The target is a TfoX/Sxy family protein from Ideonella sp., and the starting design was a 116-residue nanobody. Every structure and binding effect described here is a computed prediction, not a measurement.

Target sequence: MSHAASTVAVELREALADWAPVDVVRFFGGDGLRLDGTQFAAVIQGQVWLTVDDALRAALQAAGGGEPFTYGKSGGRQVTVRRFGAMPASAWDDRQSLAQWCRLSWEVARRAAATPAAKLPRTAKARTTKRPTKRPTTRA

Starting design: QVQLVESGGGLVRTGGSLRLSCAASGSLSNILYVKWYRQAPGLQREWIATIYSFIPNVYASSVEGRFTGSRENEETVYLYLNNLEPEDTAVYYCEVFDFKEGRYYWGQGTQVTVSS

Structure prediction before any mutation:
């Protein structure tokens, strides 16, 4: 009945328990990691994707991660989710490092929610986006 | 509660250098970064640097190569401003995020004025 969380998502929640009571929720074809109503990470196909801004992405890249998430849509097009950056494998080397990456990601996600990207200087028009039809909040 | 004080600003000629300081009081054991912003009159605040406690620092492209941050200790961070240009004239602020309270803190700012 309930969504069965992936092994990686459960392991991440358990590894973060000393930091905070992180929830695992359904997200796309995987899981979202949420704290205090803010989703800060996703687990998709066994990889952890952190929510990033430019600074955090650069820091992740220096550690061997940081690549954006991409997926294919119907019709063969590729979509790049620029707000995601791959967590480096080295984050699993110890719980303090893992928690520090996740805390930074959580702050980025929280800050973004307080100042929505909806005011982007877009060619795109006002976001009359629908809810979860194709999912990511990147529509907004 | 954290209180931040920026200092080290002043008047300097083009090409000159300054060292800014961000000093915190109170408990900082859980501070993971110090961010530097600047704000020129009539403009929005601009992020310029993030000084991390456990990973390399990151800089905005407008200041990379000219500005360098360092963490002196858990309470004090420096930002070295080199090869200053008139466009660097602004009030400089440091900012932290208190993960326990979920709040941002910043100081009063320190004025940097670069004369041609």
């Amino acid at each position: 009945m309930s969504h069965a969380a992936s092994t990686v998502a459960v392991e991440l929640r358990e590894a973060l328990a000393d930091w905070a009571p992180v929830d695992v929720v359904r997200f796309f074809g995987g899981d979202g990691l949420r704290l205090d109503g803010t989703q800060f990470a996703a687990v998709i196909q066994g990889q952890v994707w952190l929510t990033v801004d430019d600074a955090l992405r650069a820091a992740l890249q220096a550690a061997g991660g940081g690549e954006p998430f991409t997926y294919g849509k119907s019709g063969g097009r590729q979509v790049t989710v620029r707000r995601f950056g791959a967590m480096p494998a080295s984050a699993w080397d110890d719980r303090q490092s893992l928690a520090q990456w996740c805390r930074l990601s959580w702050e980025v996600a929280r800050r973004a929610a307080a100042t929505p990207a909806a005011k982007l200087p877009r060619t795109a028009k006002a976001r009359t986006t629908k809810r979860p039809t194709k999912r990511p909040t990147t529509r907004a | 509660q954290v209180q931040l004080v920026e200092s080290g600003g002043g008047l300097v000629r083009t090409g000159g250098s300054l060292r800014l300081s961000c000093a915190a009081s109170g408990s900082l054991s859980n501070i993971l970064y110090v961010k530097w912003y600047r704000q020129a009159p009539g403009l929005q605040r601009e992020w310029i640097a993030t000084i991390y406690s456990f990973i390399p620092n990151v800089y905005a492209s407008s200041v990379e190569g000219r500005f360098t941050g360092s963490r002196e200790n858990e309470e004090t961070v420096y930002l070295y401003l080199n090869n200053l240009e008139p466009e660097d004239t602004a009030v400089y602020y440091c900012e932290v995020f208190d993960f326990k309270e979920g709040r941002y803190y910043w100081g009063q700012g320190t004025q940097v004025t670069v004369s041609s």

Numbering is sequential along each chain and follows no antibody scheme. The binder sat on a mostly helical face. Its CDR2 and framework W47 covered the target's A55, A58, A59, Q100, W101 and L104. CDR1 and CDR3 met a more charged stretch that included the target's R103, E107, R110 and R111.

## Round 1: positions 52 and 99

The changes were Y to F at position 52, which lay against target A59 and L104, and F to Q at position 99, which touched target R103, W106 and E107. With both in place, predicted engagement of the target was far worse than at the start. No reliable pose emerged, so contacts could not explain why.

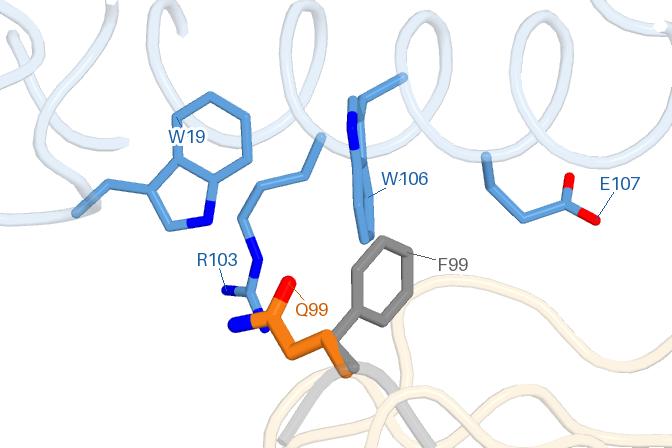
F to Q at position 99, overlaid on the earlier pose, with the old side chain gray, the new one orange and target W19, R103, W106 and E107 blue. Dashes in these pictures mark polar contacts in a single prediction; the text goes by what most predictions agree on, which may be fewer bonds.

## Round 2: positions 32 and 53

L to D at position 32 came with S to T at position 53. The leucine had touched target R103 and L104, while the serine had no lasting contact. By the model's reckoning, this variant was a far stronger binder than the start, and it became the best design so far.

In a new pose, D32 formed a salt bridge with target R103 and hydrogen bonds with target Q100, which T53 grazed. An acid plausibly suited these polar neighbors better than leucine, though neither change was tested alone.

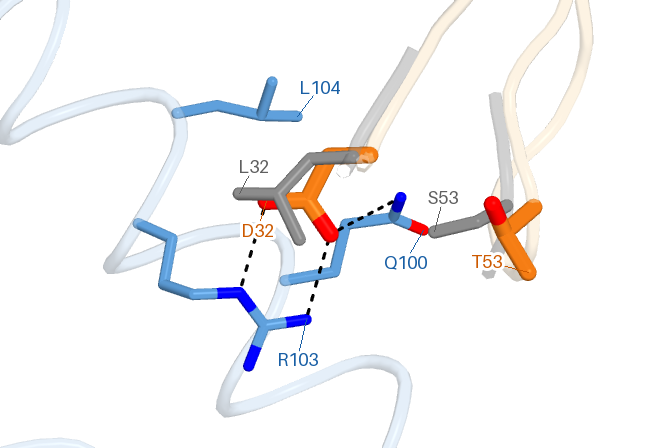
L to D at position 32 and S to T at position 53 near target Q100, R103 and L104, with the old binder overlaid on the new pose.

## Round 3: position 99

F to V at position 99 replaced a ring that now rested on target W19 and R103. For this binder, predicted association was strongly disfavored relative to the best design so far. Valine made no lasting contact, and the binder's D32 lost a hydrogen bond to target Q100. The site probably needed the ring's reach and flat face.

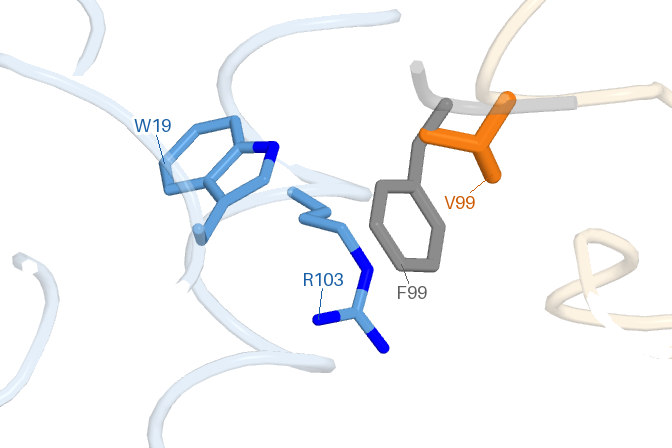
F to V at position 99, with target W19 and R103.

## Round 4: positions 56 and 97

This round combined P to G at position 56, beside target A62 and A63, with F to N at position 97, against target E107 and R110. The pair was predicted to make a far poorer binder. G56 lost contact, N97 traded packing for a hydrogen bond to target E107, and the binder's D32 left target Q100. Less nonpolar surface and a looser loop may both have contributed.

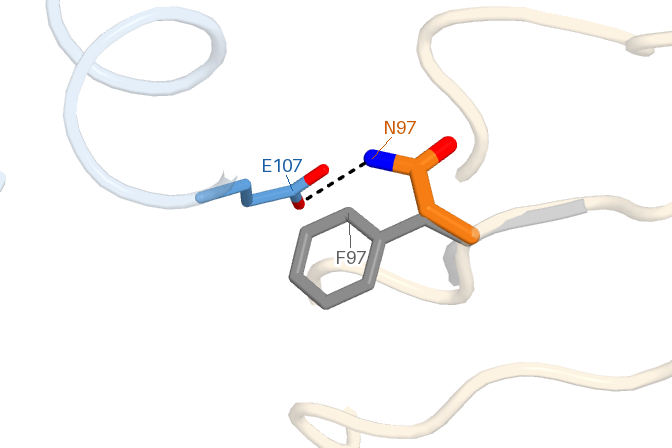
F to N at position 97 near target E107, with the old binder overlaid on the new pose.

## Round 5: positions 52 and 55

Y to A at position 52 accompanied I to L at position 55. The tyrosine had touched target A59 and L104, and the isoleucine target S97, Q100 and W101. This variant's interface was computed to bind far worse. The binder sat differently, with A52 out of contact and L55 touching only target W101, which suggested a weakened CDR2 grip.

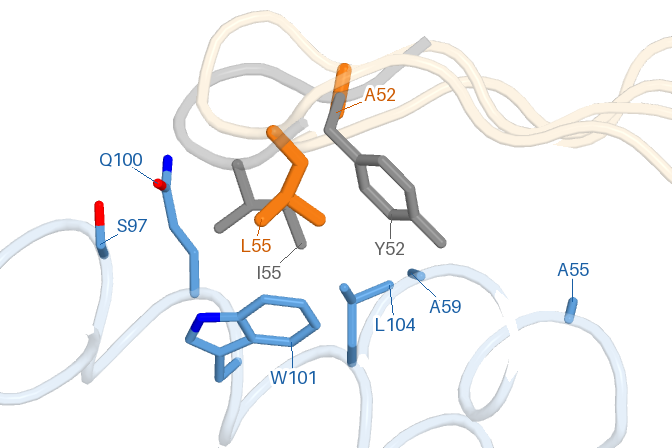
Y to A at position 52 and I to L at position 55, with target A59, Q100, W101 and L104.

## Round 6: position 35

K to Y at position 35 replaced a lysine that had no stable partner in the current pose. According to the prediction, it made the binder far worse at holding the target. The tyrosine only brushed target E107 and the pose shifted, leaving the size of the loss unexplained.

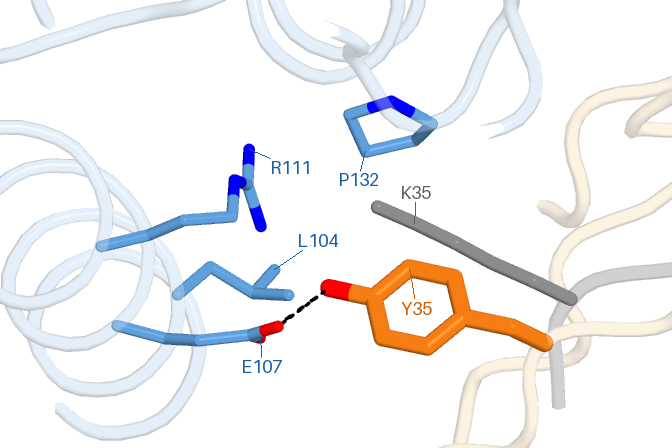
K to Y at position 35, with target L104, E107 and R111.

## Round 7: positions 52 and 99

Y to F at position 52, beside target A59 and L104, was paired with F to I at position 99, beside target W19 and R103. With these in place, modelled engagement was far worse than for the best design so far. No trustworthy pose was found. As in round 1, losing the hydroxyl at 52 could not be separated from losing the ring at 99.

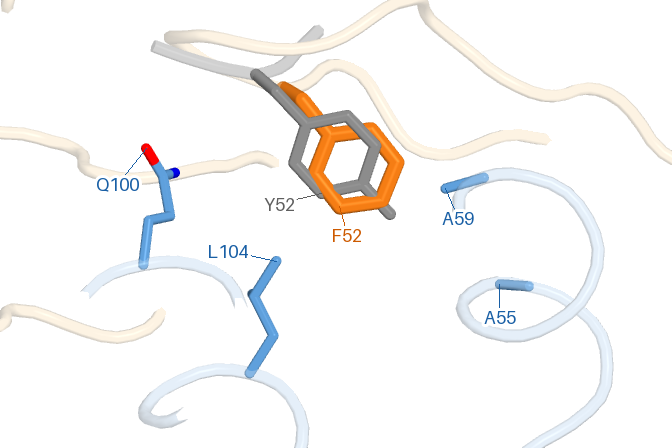
Y to F at position 52, with target A55, A59, Q100 and L104.

## Round 8: positions 53 and 97

The changes were T to Y at position 53, which grazed target Q100, and F to Y at position 97, which lay on target E107 and R110. The model judged this variant a much weaker binder. Y97 kept its packing and added a hydrogen bond to target R110, but the binder's D32 and I55 each lost one to target Q100. The bulky Y53 may have unsettled that region.

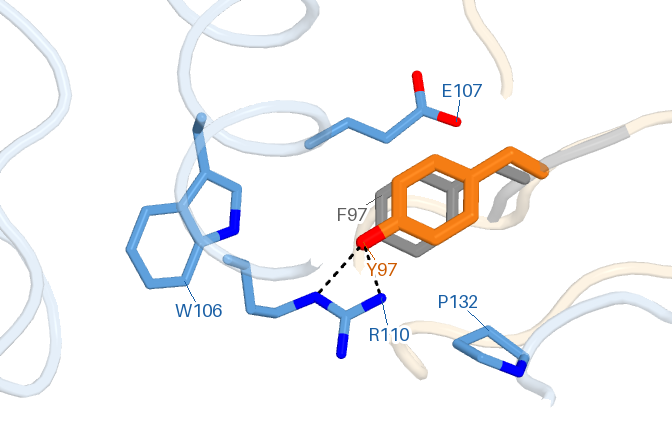
F to Y at position 97, with target W106, E107 and R110.

## Round 9: positions 32 and 33

D to S at position 32 came with Y to N at position 33. The aspartate had held target Q100 and R103, and the tyrosine target L104 and E107. For the binder carrying both, computed association was heavily disfavored. It took a different pose, with both new residues hydrogen bonding to target E107. Those bonds apparently could not replace the salt bridge and ring packing.

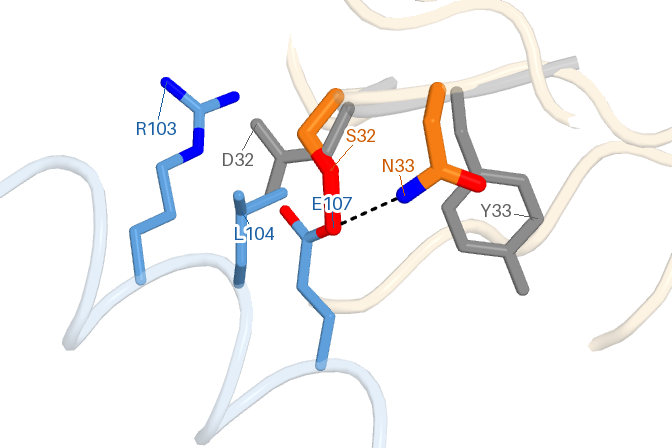
D to S at position 32 and Y to N at position 33 near target R103, L104 and E107, with the old binder overlaid on the new pose.

## Round 10: positions 99 and 104

F to I at position 99 replaced the ring on target W19 and R103, and Y to I at position 104 replaced a hydrogen-bond partner of target E107. The prediction was a far poorer binder. I99 reached only target R103, and I104 had no lasting contact. Isoleucine probably lacked the reach of these aromatic residues.

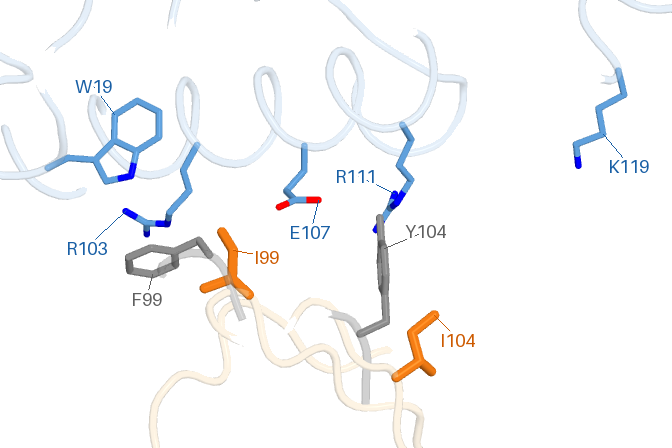
F to I at position 99 and Y to I at position 104, with target W19, R103, E107 and R111.

## Round 11: positions 52 and 54

Y to H at position 52, beside target A59 and L104, accompanied F to I at position 54, against target Q96, S97 and Q100. This variant's interface was predicted to bind better, and it became the best design so far.

H52 touched target L104, and I54 kept phenylalanine's packing partners while losing a backbone hydrogen bond to target S97. The binder's T53 gained a hydrogen bond to target Q100, and its W47 and I55 reached target A55 and L104, respectively. Smaller side chains may have let CDR2 settle better, though neither change could be credited alone.

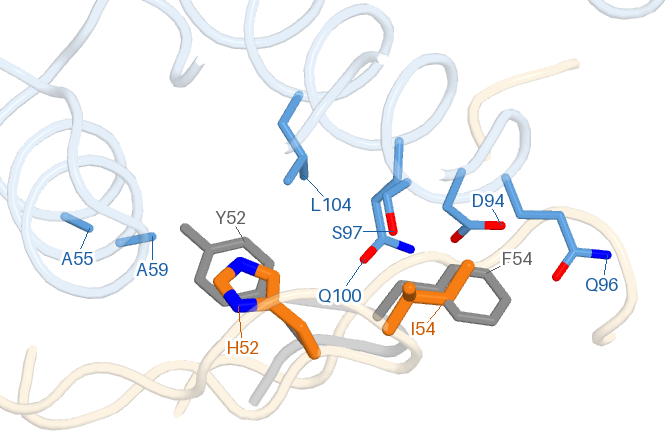
Y to H at position 52 and F to I at position 54, with target A59, Q96, S97, Q100 and L104.

## Round 12: positions 32 and 95

D to G at position 32 replaced the partner of target Q100 and R103, and E to A at position 95 replaced a residue touching target P136. According to the prediction, the binder became far worse at holding the target. In a different pose, G32 only skimmed target R95 and A95 had no lasting contact. Losing the salt bridge to target R103 was a plausible cause.

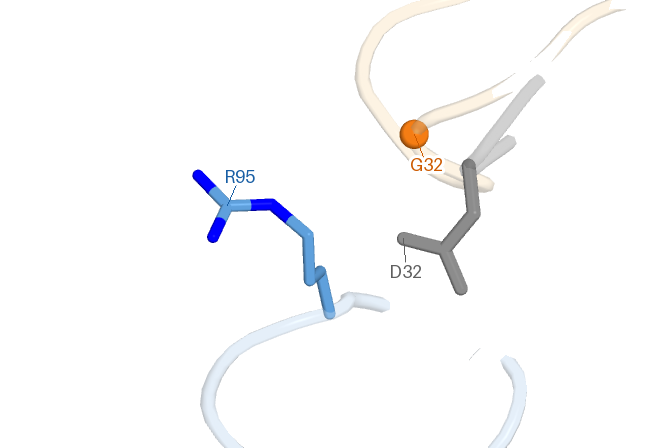
D to G at position 32 near target R95, with the old binder overlaid on the new pose.

## Round 13: position 53

T to Q at position 53 lengthened a side chain that hydrogen bonded to target Q100. With glutamine in place, the target was engaged far worse in the model. Q53 merely brushed target Q100, and the binder's D32 exchanged its side-chain hydrogen bond there for a backbone one. The spot seemed to suit a short polar residue.

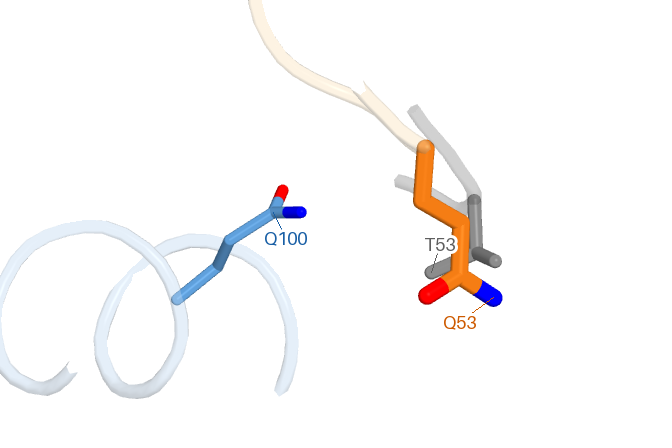
T to Q at position 53, with target Q100.

## Round 14: position 58

V to A at position 58 trimmed a side chain lying on target A58 and A59. By the model's reckoning, this was a stronger binder, and it became the best design so far. Alanine kept both contacts and the binder's W47 reached target A58, although its H52 and P56 lost packing. A lone methyl group probably fitted more closely against this alanine-rich helix.

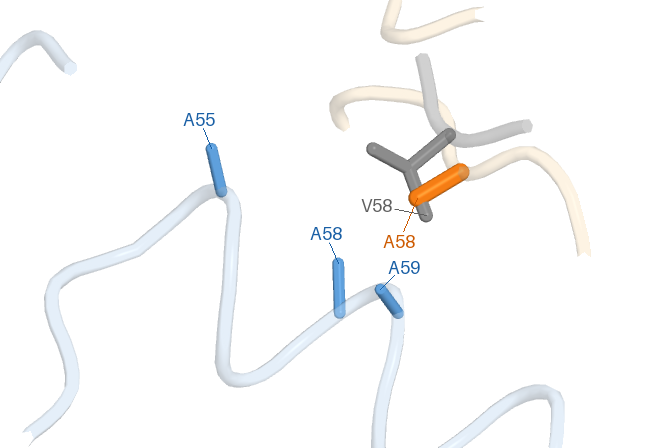
V to A at position 58, with target A55, A58 and A59.

## Round 15: positions 35 and 54

K to L at position 35 removed a positive charge near target R111, and I to V at position 54 shortened a residue on target Q96, S97 and Q100. For this binder, predicted association was strongly disfavored. There was no dependable pose to explain it, but any relief of charge repulsion was apparently outweighed.

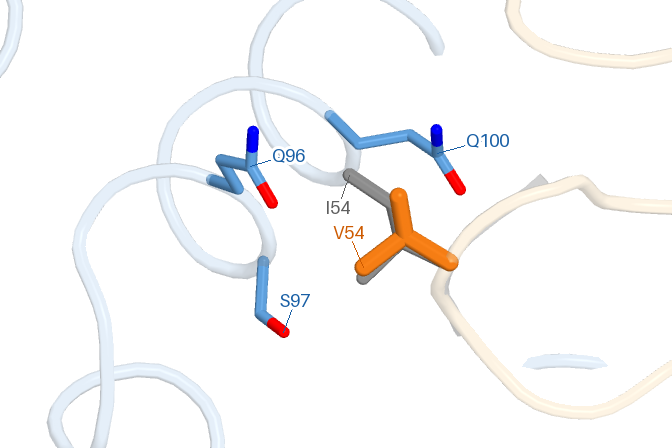
I to V at position 54, with target Q96, S97 and Q100.

## Round 16: position 54

I to R at position 54 put a charge where isoleucine had met target Q96, S97 and Q100. The expected result was a much poorer binder than the best design so far. Arginine instead touched target A89 and formed a salt bridge with target D93, while the binder's I55 lost its backbone hydrogen bond to target Q100. The new pairing probably drew the loop off its seat.

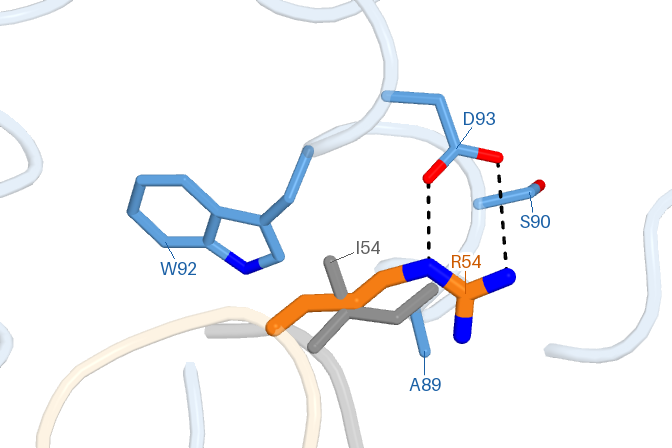
I to R at position 54 near target A89 and D93, with the old binder overlaid on the new pose.

## Round 17: positions 59 and 104

Y to F at position 59, which grazed target A58, came with Y to L at position 104, which hydrogen bonded to target E107 and R111. This variant's interface was computed to bind worse. F59 still grazed target A58, while L104 only brushed target E107, making the lost bonds at 104 the likelier cause.

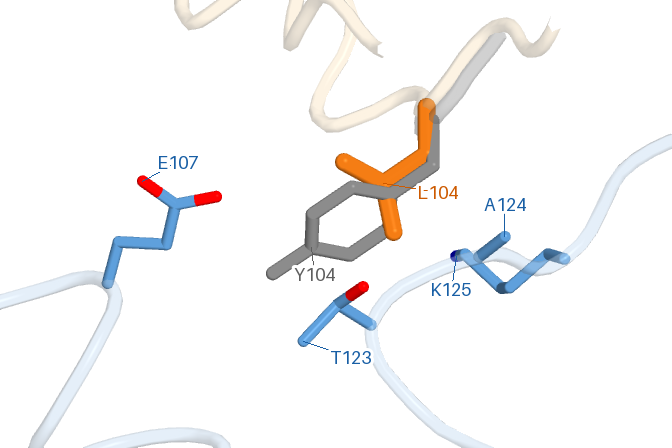
Y to L at position 104 near target E107, with the old binder overlaid on the new pose.

## The final design

The best design overall came from round 14 and was predicted to bind far better than the start, with a confidently modelled interface. It carried L to D at position 32, Y to H at 52, S to T at 53, F to I at 54 and V to A at 58.

Final design: QVQLVESGGGLVRTGGSLRLSCAASGSLSNIDYVKWYRQAPGLQREWIATIHTIIPNAYASSVEGRFTGSRENEETVYLYLNNLEPEDTAVYYCEVFDFKEGRYYWGQGTQVTVSS

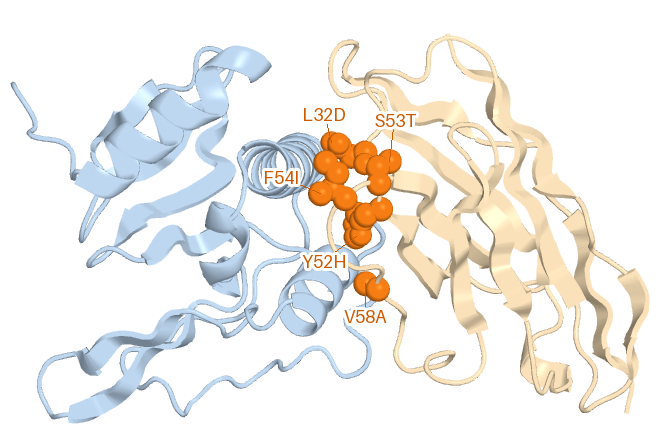
The final complex, with the target pale blue, the binder pale orange and side chains that differ from the start as orange spheres.

## What this target wants

The predictions favored a binder gathered around target Q100 and R103, with an acid at 32, a short hydrogen-bonding residue at 53, and isoleucines at 54 and 55 for packing and backbone hydrogen bonds. They also favored a small residue at 58 against the alanine-rich helix and phenylalanine at 99 against target W19 and R103. Aromatic residues at binder positions 33, 97 and 104 surrounded target E107, though support for these, as for 32 and 55, came only from paired changes.

The predictions argued against long side chains at 53, arginine at 54, losing the ring at 99 and replacing the binder's K35, despite its like-charged neighbor. A new hydrogen bond or salt bridge elsewhere did not rescue designs whose modelled hold on target Q100 had loosened.